# Editing a minibinder against a *Lentinula edodes* serine protease inhibitor

The target is a serine protease inhibitor from *Lentinula edodes*.

Target sequence: SLETGRYLIHNGNNIVSRNLAEDRSLNPKRIVLLEPTDKIQLTWIIEKSGDEYILNNRGAPTAHIEDHVFALLIHQEGATKWSIEAVPRHGRNAYIIKGSDGKGWVAPDKAGEQIIYRTLIVGPSEPPTFPLNQVFQIIKLE

Starting binder sequence: MTKEQREFVEAIFEQFVKQHYAEYGGDGDVELADEDTEQLAIVFREEGINLTLEQVVELFEEWKKARQ

In silico complex, binder last:
């Protein structure tokens, strides 16, 4: 299981985070795929809360709103407590990020697009495999 | 700031401007609104770079000037 700490989250070669240039409102901020750069890391603070996790990006905890994942700048009591399950068949740092009702994080097809919150697909094998757009690399820093 | 920290700060500024143009268009001068400055300060603080909001704006302006 993950410890409370500082992390990177990726899907494939893409960074999972918030844009640096966002609209200037206090509305929820999109969690998106970003193209990699070789000089930047954009980090998360993951807080363990029992068997669940709060995923914070620049101090804003995340939540699902309809079919997408956002960071909440205000009304943060509505943040989602995520379940993060290791899926070592997909690699050492490979995880599924789940909410409730069988839904979880799904990467969109293109960088620049928002992380989707949708019913997860489970492969038929034992132990199960998962579509790669549902598998996230969560890498602890220091 | 160390050399590595300065390189990180400058890379963040480059990415911010790139994303600003992608969102709003254009290629002119970019200014930091208070909201931008606050978010960038958080990004820097999480990397161990503790800057006041005023310092973030000053560094951004210096960075822009150096690139002219």

Every structure and binding effect described here is computed, not measured.

## Candidate 1

Should a binder with tyrosine in place of Gln15, glutamate in place of Gln19, aspartate in place of Ala33 and tyrosine in place of Glu35 bind worse than the starting design?

Result: No, it is predicted to bind better. In the binder's loop, Asp33 adds a salt bridge to target Arg24. On helix 2, Tyr35 keeps contact with that arginine, reaches target Lys29 and Leu73, and hydrogen-bonds to target Glu22. On helix 1, Glu19 adds a hydrogen bond to target Asn19, while Tyr15 covers target Leu20 and Ile40 as glutamine does. No edit can be credited alone, and all four carry forward as the running best.

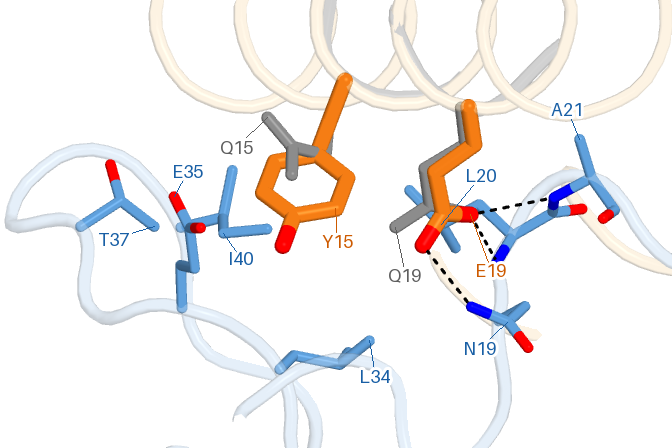
Binder Tyr15 and Glu19 near target Asn19, Leu20 and Ile40, with old side chains gray, new ones orange and target residues blue. Each close-up shows one of several predicted models, with close polar atoms joined by dashes; only those that persist from model to model count as bonds in the text.

## Candidate 2

Does the binder lose or gain affinity with threonine in place of Glu19?

Result: It loses a great deal of predicted affinity. Threonine still hydrogen-bonds to target Asn19 and the Ala21 backbone, but gives up both packing and a backbone hydrogen bond with target Leu20. It is probably too short to span this loop from helix 1.

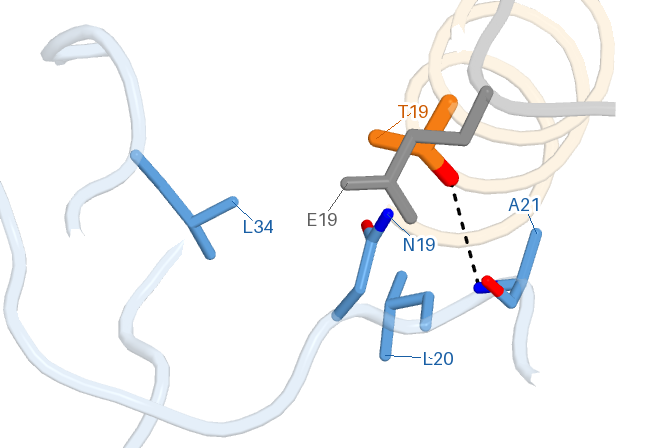
Threonine in place of binder Glu19, near target Asn19, Leu20 and Ala21.

## Candidate 3

How does a binder with threonine in place of His20, aspartate in place of Tyr35, glutamate in place of Gln39 and tryptophan in place of Glu47 compare with the running best?

Result: It is predicted to fall far short. The old residues include partners of target Arg6, Arg18 and Arg24. The candidate cannot be placed reliably on the target, so its contacts cannot identify the costly edit.

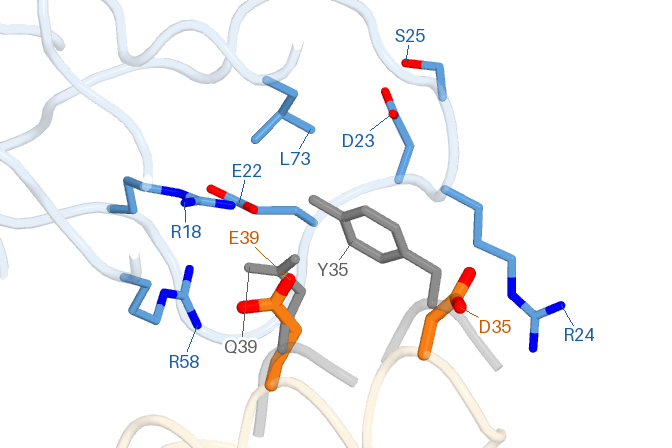
Aspartate and glutamate in place of binder Tyr35 and Gln39, with target Arg18, Glu22 and Arg24.

## Candidate 4

Does tyrosine in place of the binder's Gln39 do anything to binding?

Result: Yes, it greatly weakens predicted binding. Glutamine on helix 2 hydrogen-bonds to target Arg18, whereas tyrosine yields no trustworthy bound arrangement. The ring may be too bulky for this site.

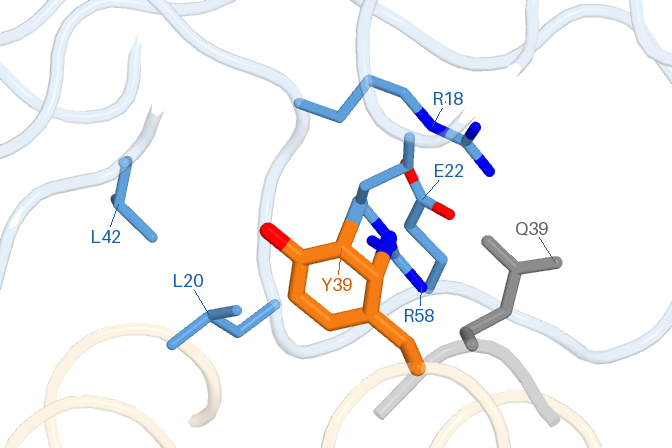
Tyrosine in place of binder Gln39, with target Arg18, Leu20 and Arg58.

## Candidate 5

Should the binder do worse than the running best with tyrosine in place of Ala11?

Result: Yes, it is expected to bind worse. Alanine on helix 1 simply rests against target Lys39. Tyrosine also reaches target Ile40 and hydrogen-bonds to target Thr37 and the Lys39 backbone, but binder Phe8 and Ile12 lose their hold on Ile40. The new contacts may not repay that lost hydrophobic packing.

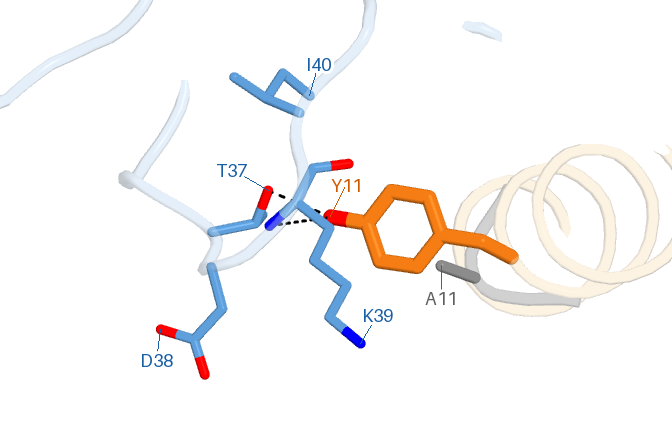
Tyrosine in place of binder Ala11, near target Thr37, Lys39 and Ile40.

## Candidate 6

Is affinity lost or gained when the binder has methionine in place of Tyr15 and lysine in place of Glu19?

Result: Much predicted affinity is lost. Methionine preserves the contacts with target Leu20 and Ile40 and adds Leu42. Lysine touches target Asn19 but makes none of glutamate's hydrogen bonds. Since its charged tip cannot accept them, it is the likelier cause, though neither edit is isolated.

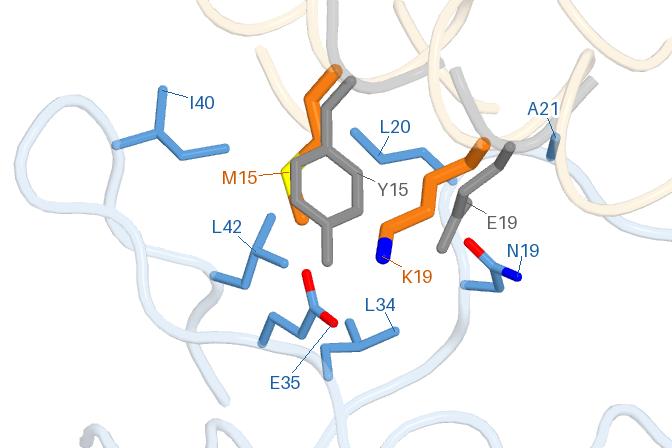
Methionine and lysine in place of binder Tyr15 and Glu19, near target Asn19, Leu20 and Ile40.

## Candidate 7

With valine in place of Ile12 and glutamine in place of Glu47, how does the binder compare with the running best?

Result: It matches closely in predicted affinity. Valine on helix 1 still meets target Leu20 and Ile40. Glutamine on helix 2 forfeits the salt bridge to target Arg6, which suggests that this charge pair is dispensable. Neither edit is kept.

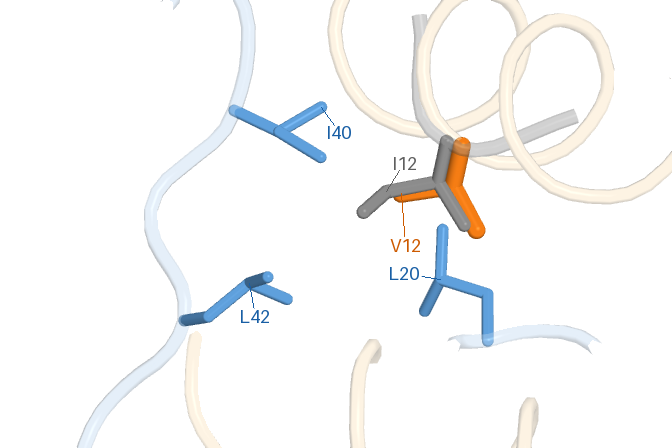
Valine in place of binder Ile12, near target Leu20, Ile40 and Leu42.

## Candidate 8

Does giving the binder tyrosine in place of Glu19 and glutamate in place of Tyr35 affect binding at all?

Result: Yes, modelled binding weakens sharply. Tyr19 leaves the target's Asn19 to Ala21 stretch for target Leu34 and Glu35. The binder's new Glu35 forms a salt bridge with target Lys29 but sits near acidic target Glu22 and Asp23. Lost hydrogen bonds and charge repulsion could both contribute.

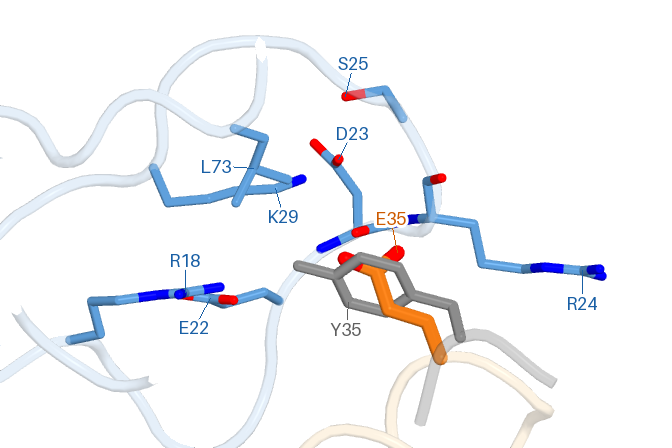
Glutamate in place of binder Tyr35, near target Glu22, Asp23, Arg24 and Lys29.

## Candidate 9

Should valine in place of the binder's Ile12, on its own, make binding worse?

Result: No, the prediction is about the same. The shorter side chain only grazes target Leu20 and Ile40, while binder Tyr15 picks up target Leu42. This position seems to tolerate a slightly smaller hydrophobic residue, but the running best retains isoleucine.

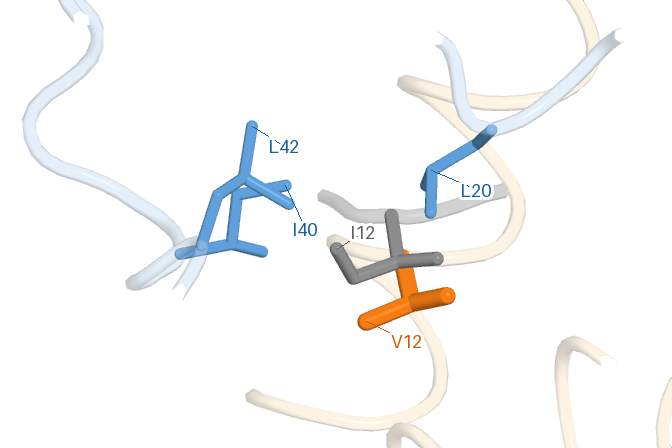
Valine in place of binder Ile12, beside target Leu20, Ile40 and Leu42.

## Candidate 10

Does the binder lose or gain affinity with asparagine in place of Tyr35, glutamine in place of Asp36, tryptophan in place of Glu46 and tyrosine in place of Glu47?

Result: It is predicted to lose heavily. Helix 2 gives up the ring that lies against target Arg24 and the charges that pair with target Arg24 and Arg6. No dependable complex emerges, so the loss cannot be divided among the edits.

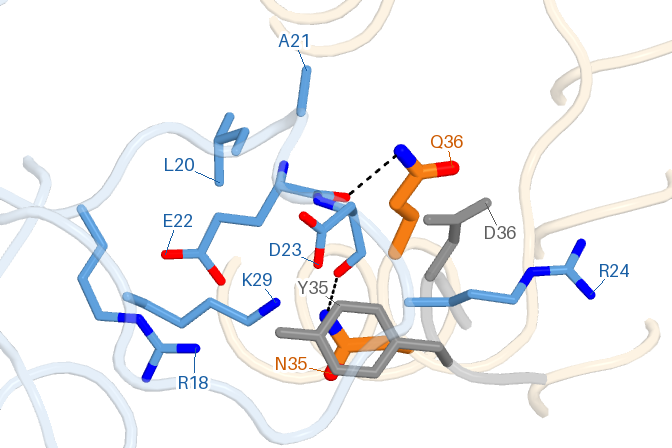
Asparagine and glutamine in place of binder Tyr35 and Asp36, with target Glu22, Arg24 and Lys29.

## Candidate 11

How does a binder with asparagine in place of Gln39 compare with the running best?

Result: It comes out slightly ahead in predicted affinity. Asparagine trades the hydrogen bond to target Arg18 for bonds to the target's Leu20 backbone and Arg58, and also nestles against Arg58. Given tyrosine's result here, a compact polar side chain seems to fit best. Asn39 joins the running best.

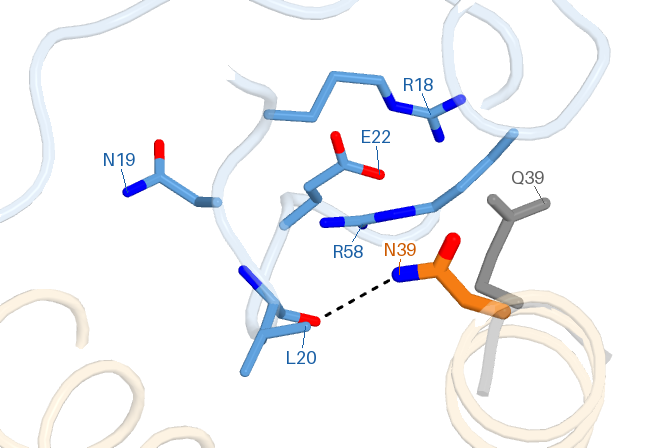
Asparagine in place of binder Gln39, near target Arg18, Leu20 and Arg58.

## Candidate 12

Does glutamine in place of the binder's Glu47 change binding at all?

Result: Not really, it is predicted to be neutral. The salt bridge to target Arg6 and the hydrogen bond to target Gln41 give way to glancing contact. Such polar pairings can contribute little when water competes for them, which may apply here. Glu47 stays.

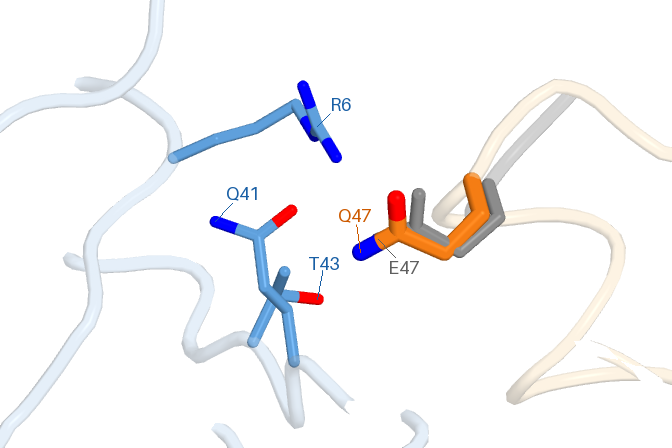
Glutamine in place of binder Glu47, near target Arg6, Gln41 and Thr43.

## Candidate 13

Should a binder with tyrosine in place of Ala11, methionine in place of Tyr15, tryptophan in place of His20 and glutamate in place of Asp33 bind worse than the running best?

Result: No, it is expected to bind about equally. Met15 loses most of tyrosine's contacts, but Tyr11 covers target Thr37, Lys39 and Ile40. Trp20 leans on target Ala21 and Arg24, where histidine makes little contact, and Glu33 preserves the salt bridge to that arginine. Gains and losses may cancel, and no edit carries forward.

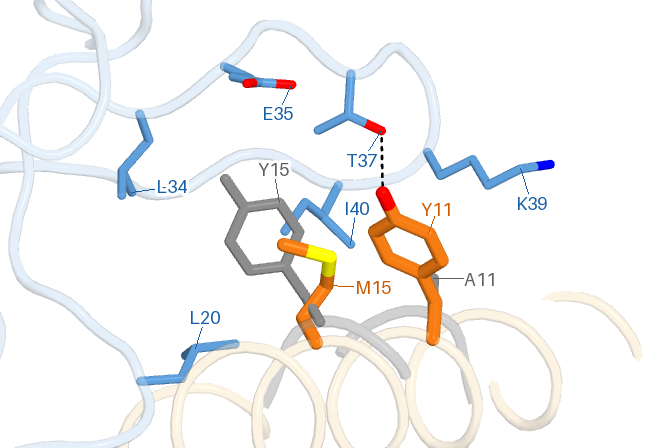
Tyrosine and methionine in place of binder Ala11 and Tyr15, near target Leu20, Thr37 and Ile40.

## Candidate 14

Is affinity lost or gained when the binder carries isoleucine in place of Phe8, tryptophan in place of Ala11, asparagine in place of Lys18 and methionine in place of Glu19?

Result: Computed affinity drops steeply. Along helix 1, Ile8 scarcely reaches target Ile40, Trp11 spreads over target Thr37, Lys39 and Ile40, and Asn18 finds no lasting partner. Met19 lies against target Asn19 and Leu20 without glutamate's hydrogen bonds. That loss echoes earlier candidates, although the other edits may share the blame.

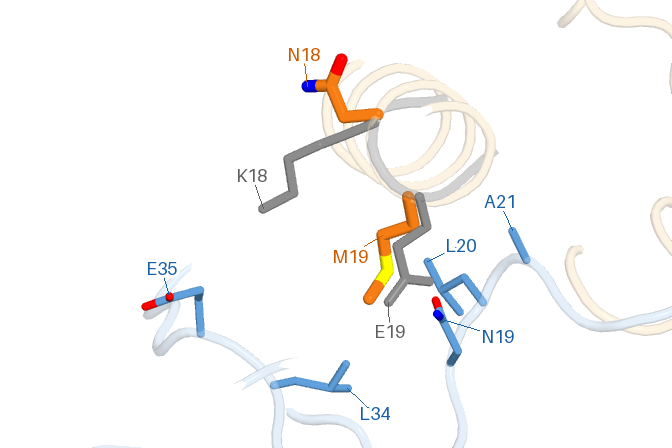
Asparagine and methionine in place of binder Lys18 and Glu19, with target Asn19, Leu20 and Glu35.

## Candidate 15

With leucine in place of Glu23 and glutamate in place of Ala66, how does the binder compare with the running best?

Result: It is predicted to do slightly better. Leu23 on helix 1 settles against target Glu22, where glutamate has no stable contact, and removing a negative charge near that acid may help. Position 66 on helix 3 has no steady target partner before or after. The effects are not separated, and both edits enter the running best.

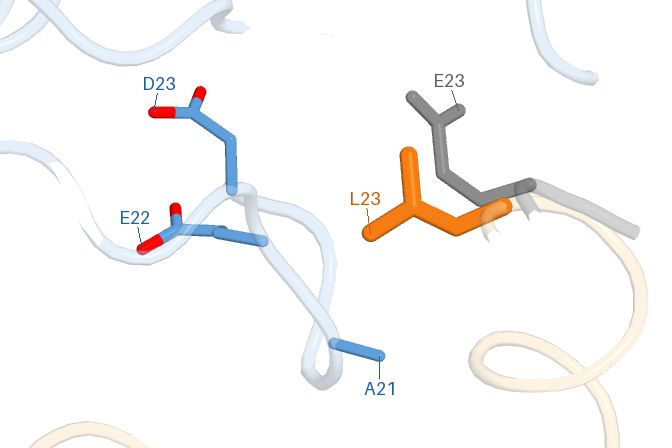
Leucine in place of binder Glu23, near target Ala21, Glu22 and Asp23.

## Candidate 16

Does anything happen to binding when the binder has leucine in place of Ala11 and glutamate in place of His20?

Result: Yes, predicted binding is far weaker. Leu11 adds contact with target Ile40, and Glu20 gains a salt bridge to target Arg24. However, binder Phe8, Tyr15 and Tyr35 lose packing with target Ile40, Thr37 and Lys29, respectively. Disturbing these rings may outweigh the additions.

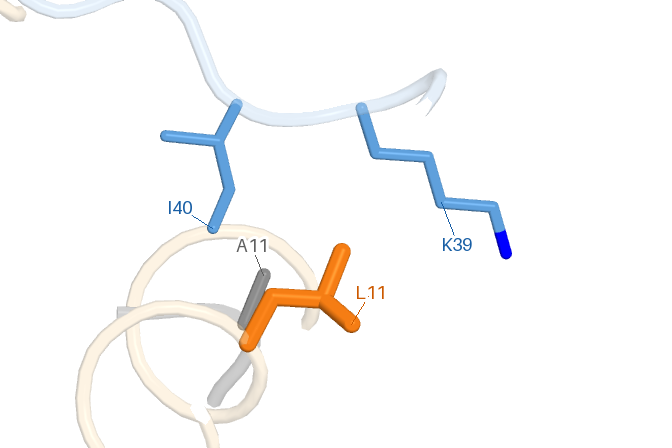
Leucine in place of binder Ala11, near target Lys39 and Ile40.

## Candidate 17

Should the binder do worse with tryptophan in place of Phe8, valine in place of Glu19, glutamine in place of Val43 and threonine in place of Glu47?

Result: Yes, it is modelled to bind far worse. Val19 touches target Asn19, Leu20 and Ala21, but its side chain cannot hydrogen-bond to them. Trp8 only brushes target Ile40, Thr47 drops the salt bridge to target Arg6, and Gln43 stays against target Arg58. Position 19 is a plausible cause, though not an isolated one.

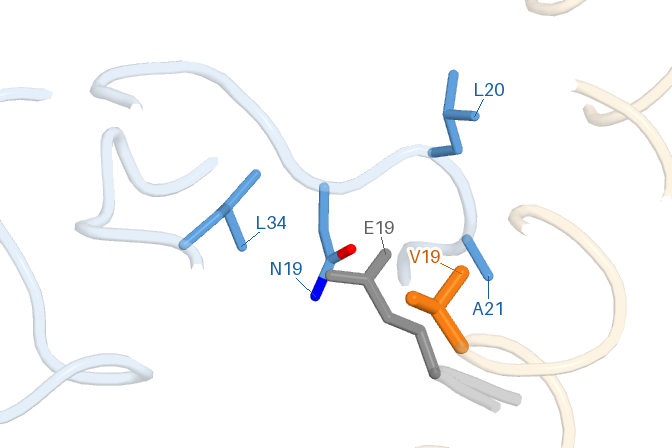
Valine in place of binder Glu19, near target Asn19, Leu20 and Ala21.

## Candidate 18

Does the binder lose or gain affinity with isoleucine in place of Ala11?

Result: It loses predicted affinity. Like alanine, isoleucine contacts only target Lys39. Meanwhile binder Phe8 slips off target Ile40, and binder Tyr15 loses its hydrogen bond to the target's Glu35 backbone. Extra bulk here seems to unsettle neighboring contacts, so Ala11 stays.

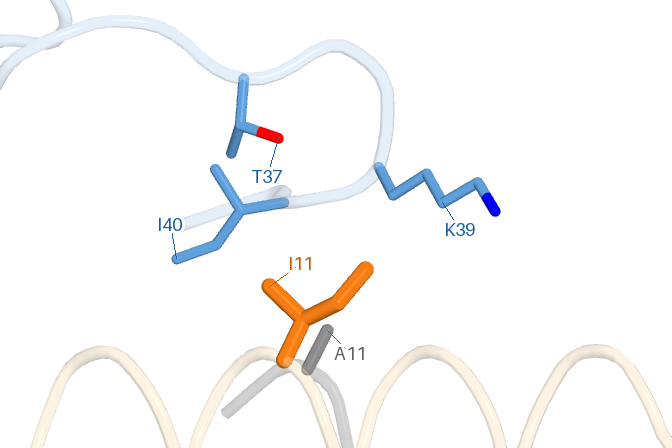
Isoleucine in place of binder Ala11, near target Thr37, Lys39 and Ile40.

## What this target wants from a binder

The best design is candidate 15, which includes the edits of candidates 1 and 11. It is predicted to bind far better than the starting design, with a confidently modelled interface.

Final binder sequence: MTKEQREFVEAIFEYFVKEHYALYGGDGDVELDDYDTENLAIVFREEGINLTLEQVVELFEEWKKERQ

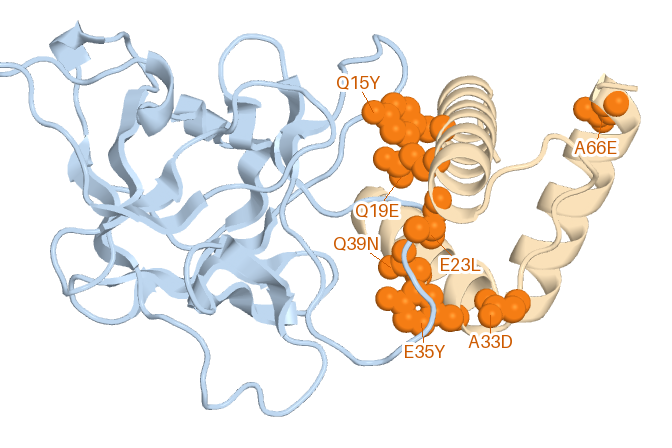
The final complex, with the target pale blue, the binder pale orange and side chains that differ from the start as orange spheres.

The predictions most clearly favor glutamate at binder position 19, hydrogen-bonding to target Asn19 and the Leu20 and Ala21 backbone. Every candidate that replaces it fares far worse, although only threonine is tested alone. Nearby, binder Phe8, Ile12, Tyr15 and Phe16 supply hydrophobic cover for target Leu20 and Ile40, with valine tolerated at position 12. Alanine is favored at position 11, where candidates with larger residues at best break even.

Around target Arg24, the predictions favor acidic residues at binder positions 33 and 36 with tyrosine at 35, though that evidence comes from combined edits. Asparagine at 39 has a slight edge and joins binder Ile42 and Val43 against target Arg58. Binder Leu23 and Glu66 together add a little, while the charge at 47 appears optional.

The predictions argue against a large ring at binder position 39, stripping helix 2 of Tyr35 and its acids together, and adding contacts that displace existing packing on target Ile40.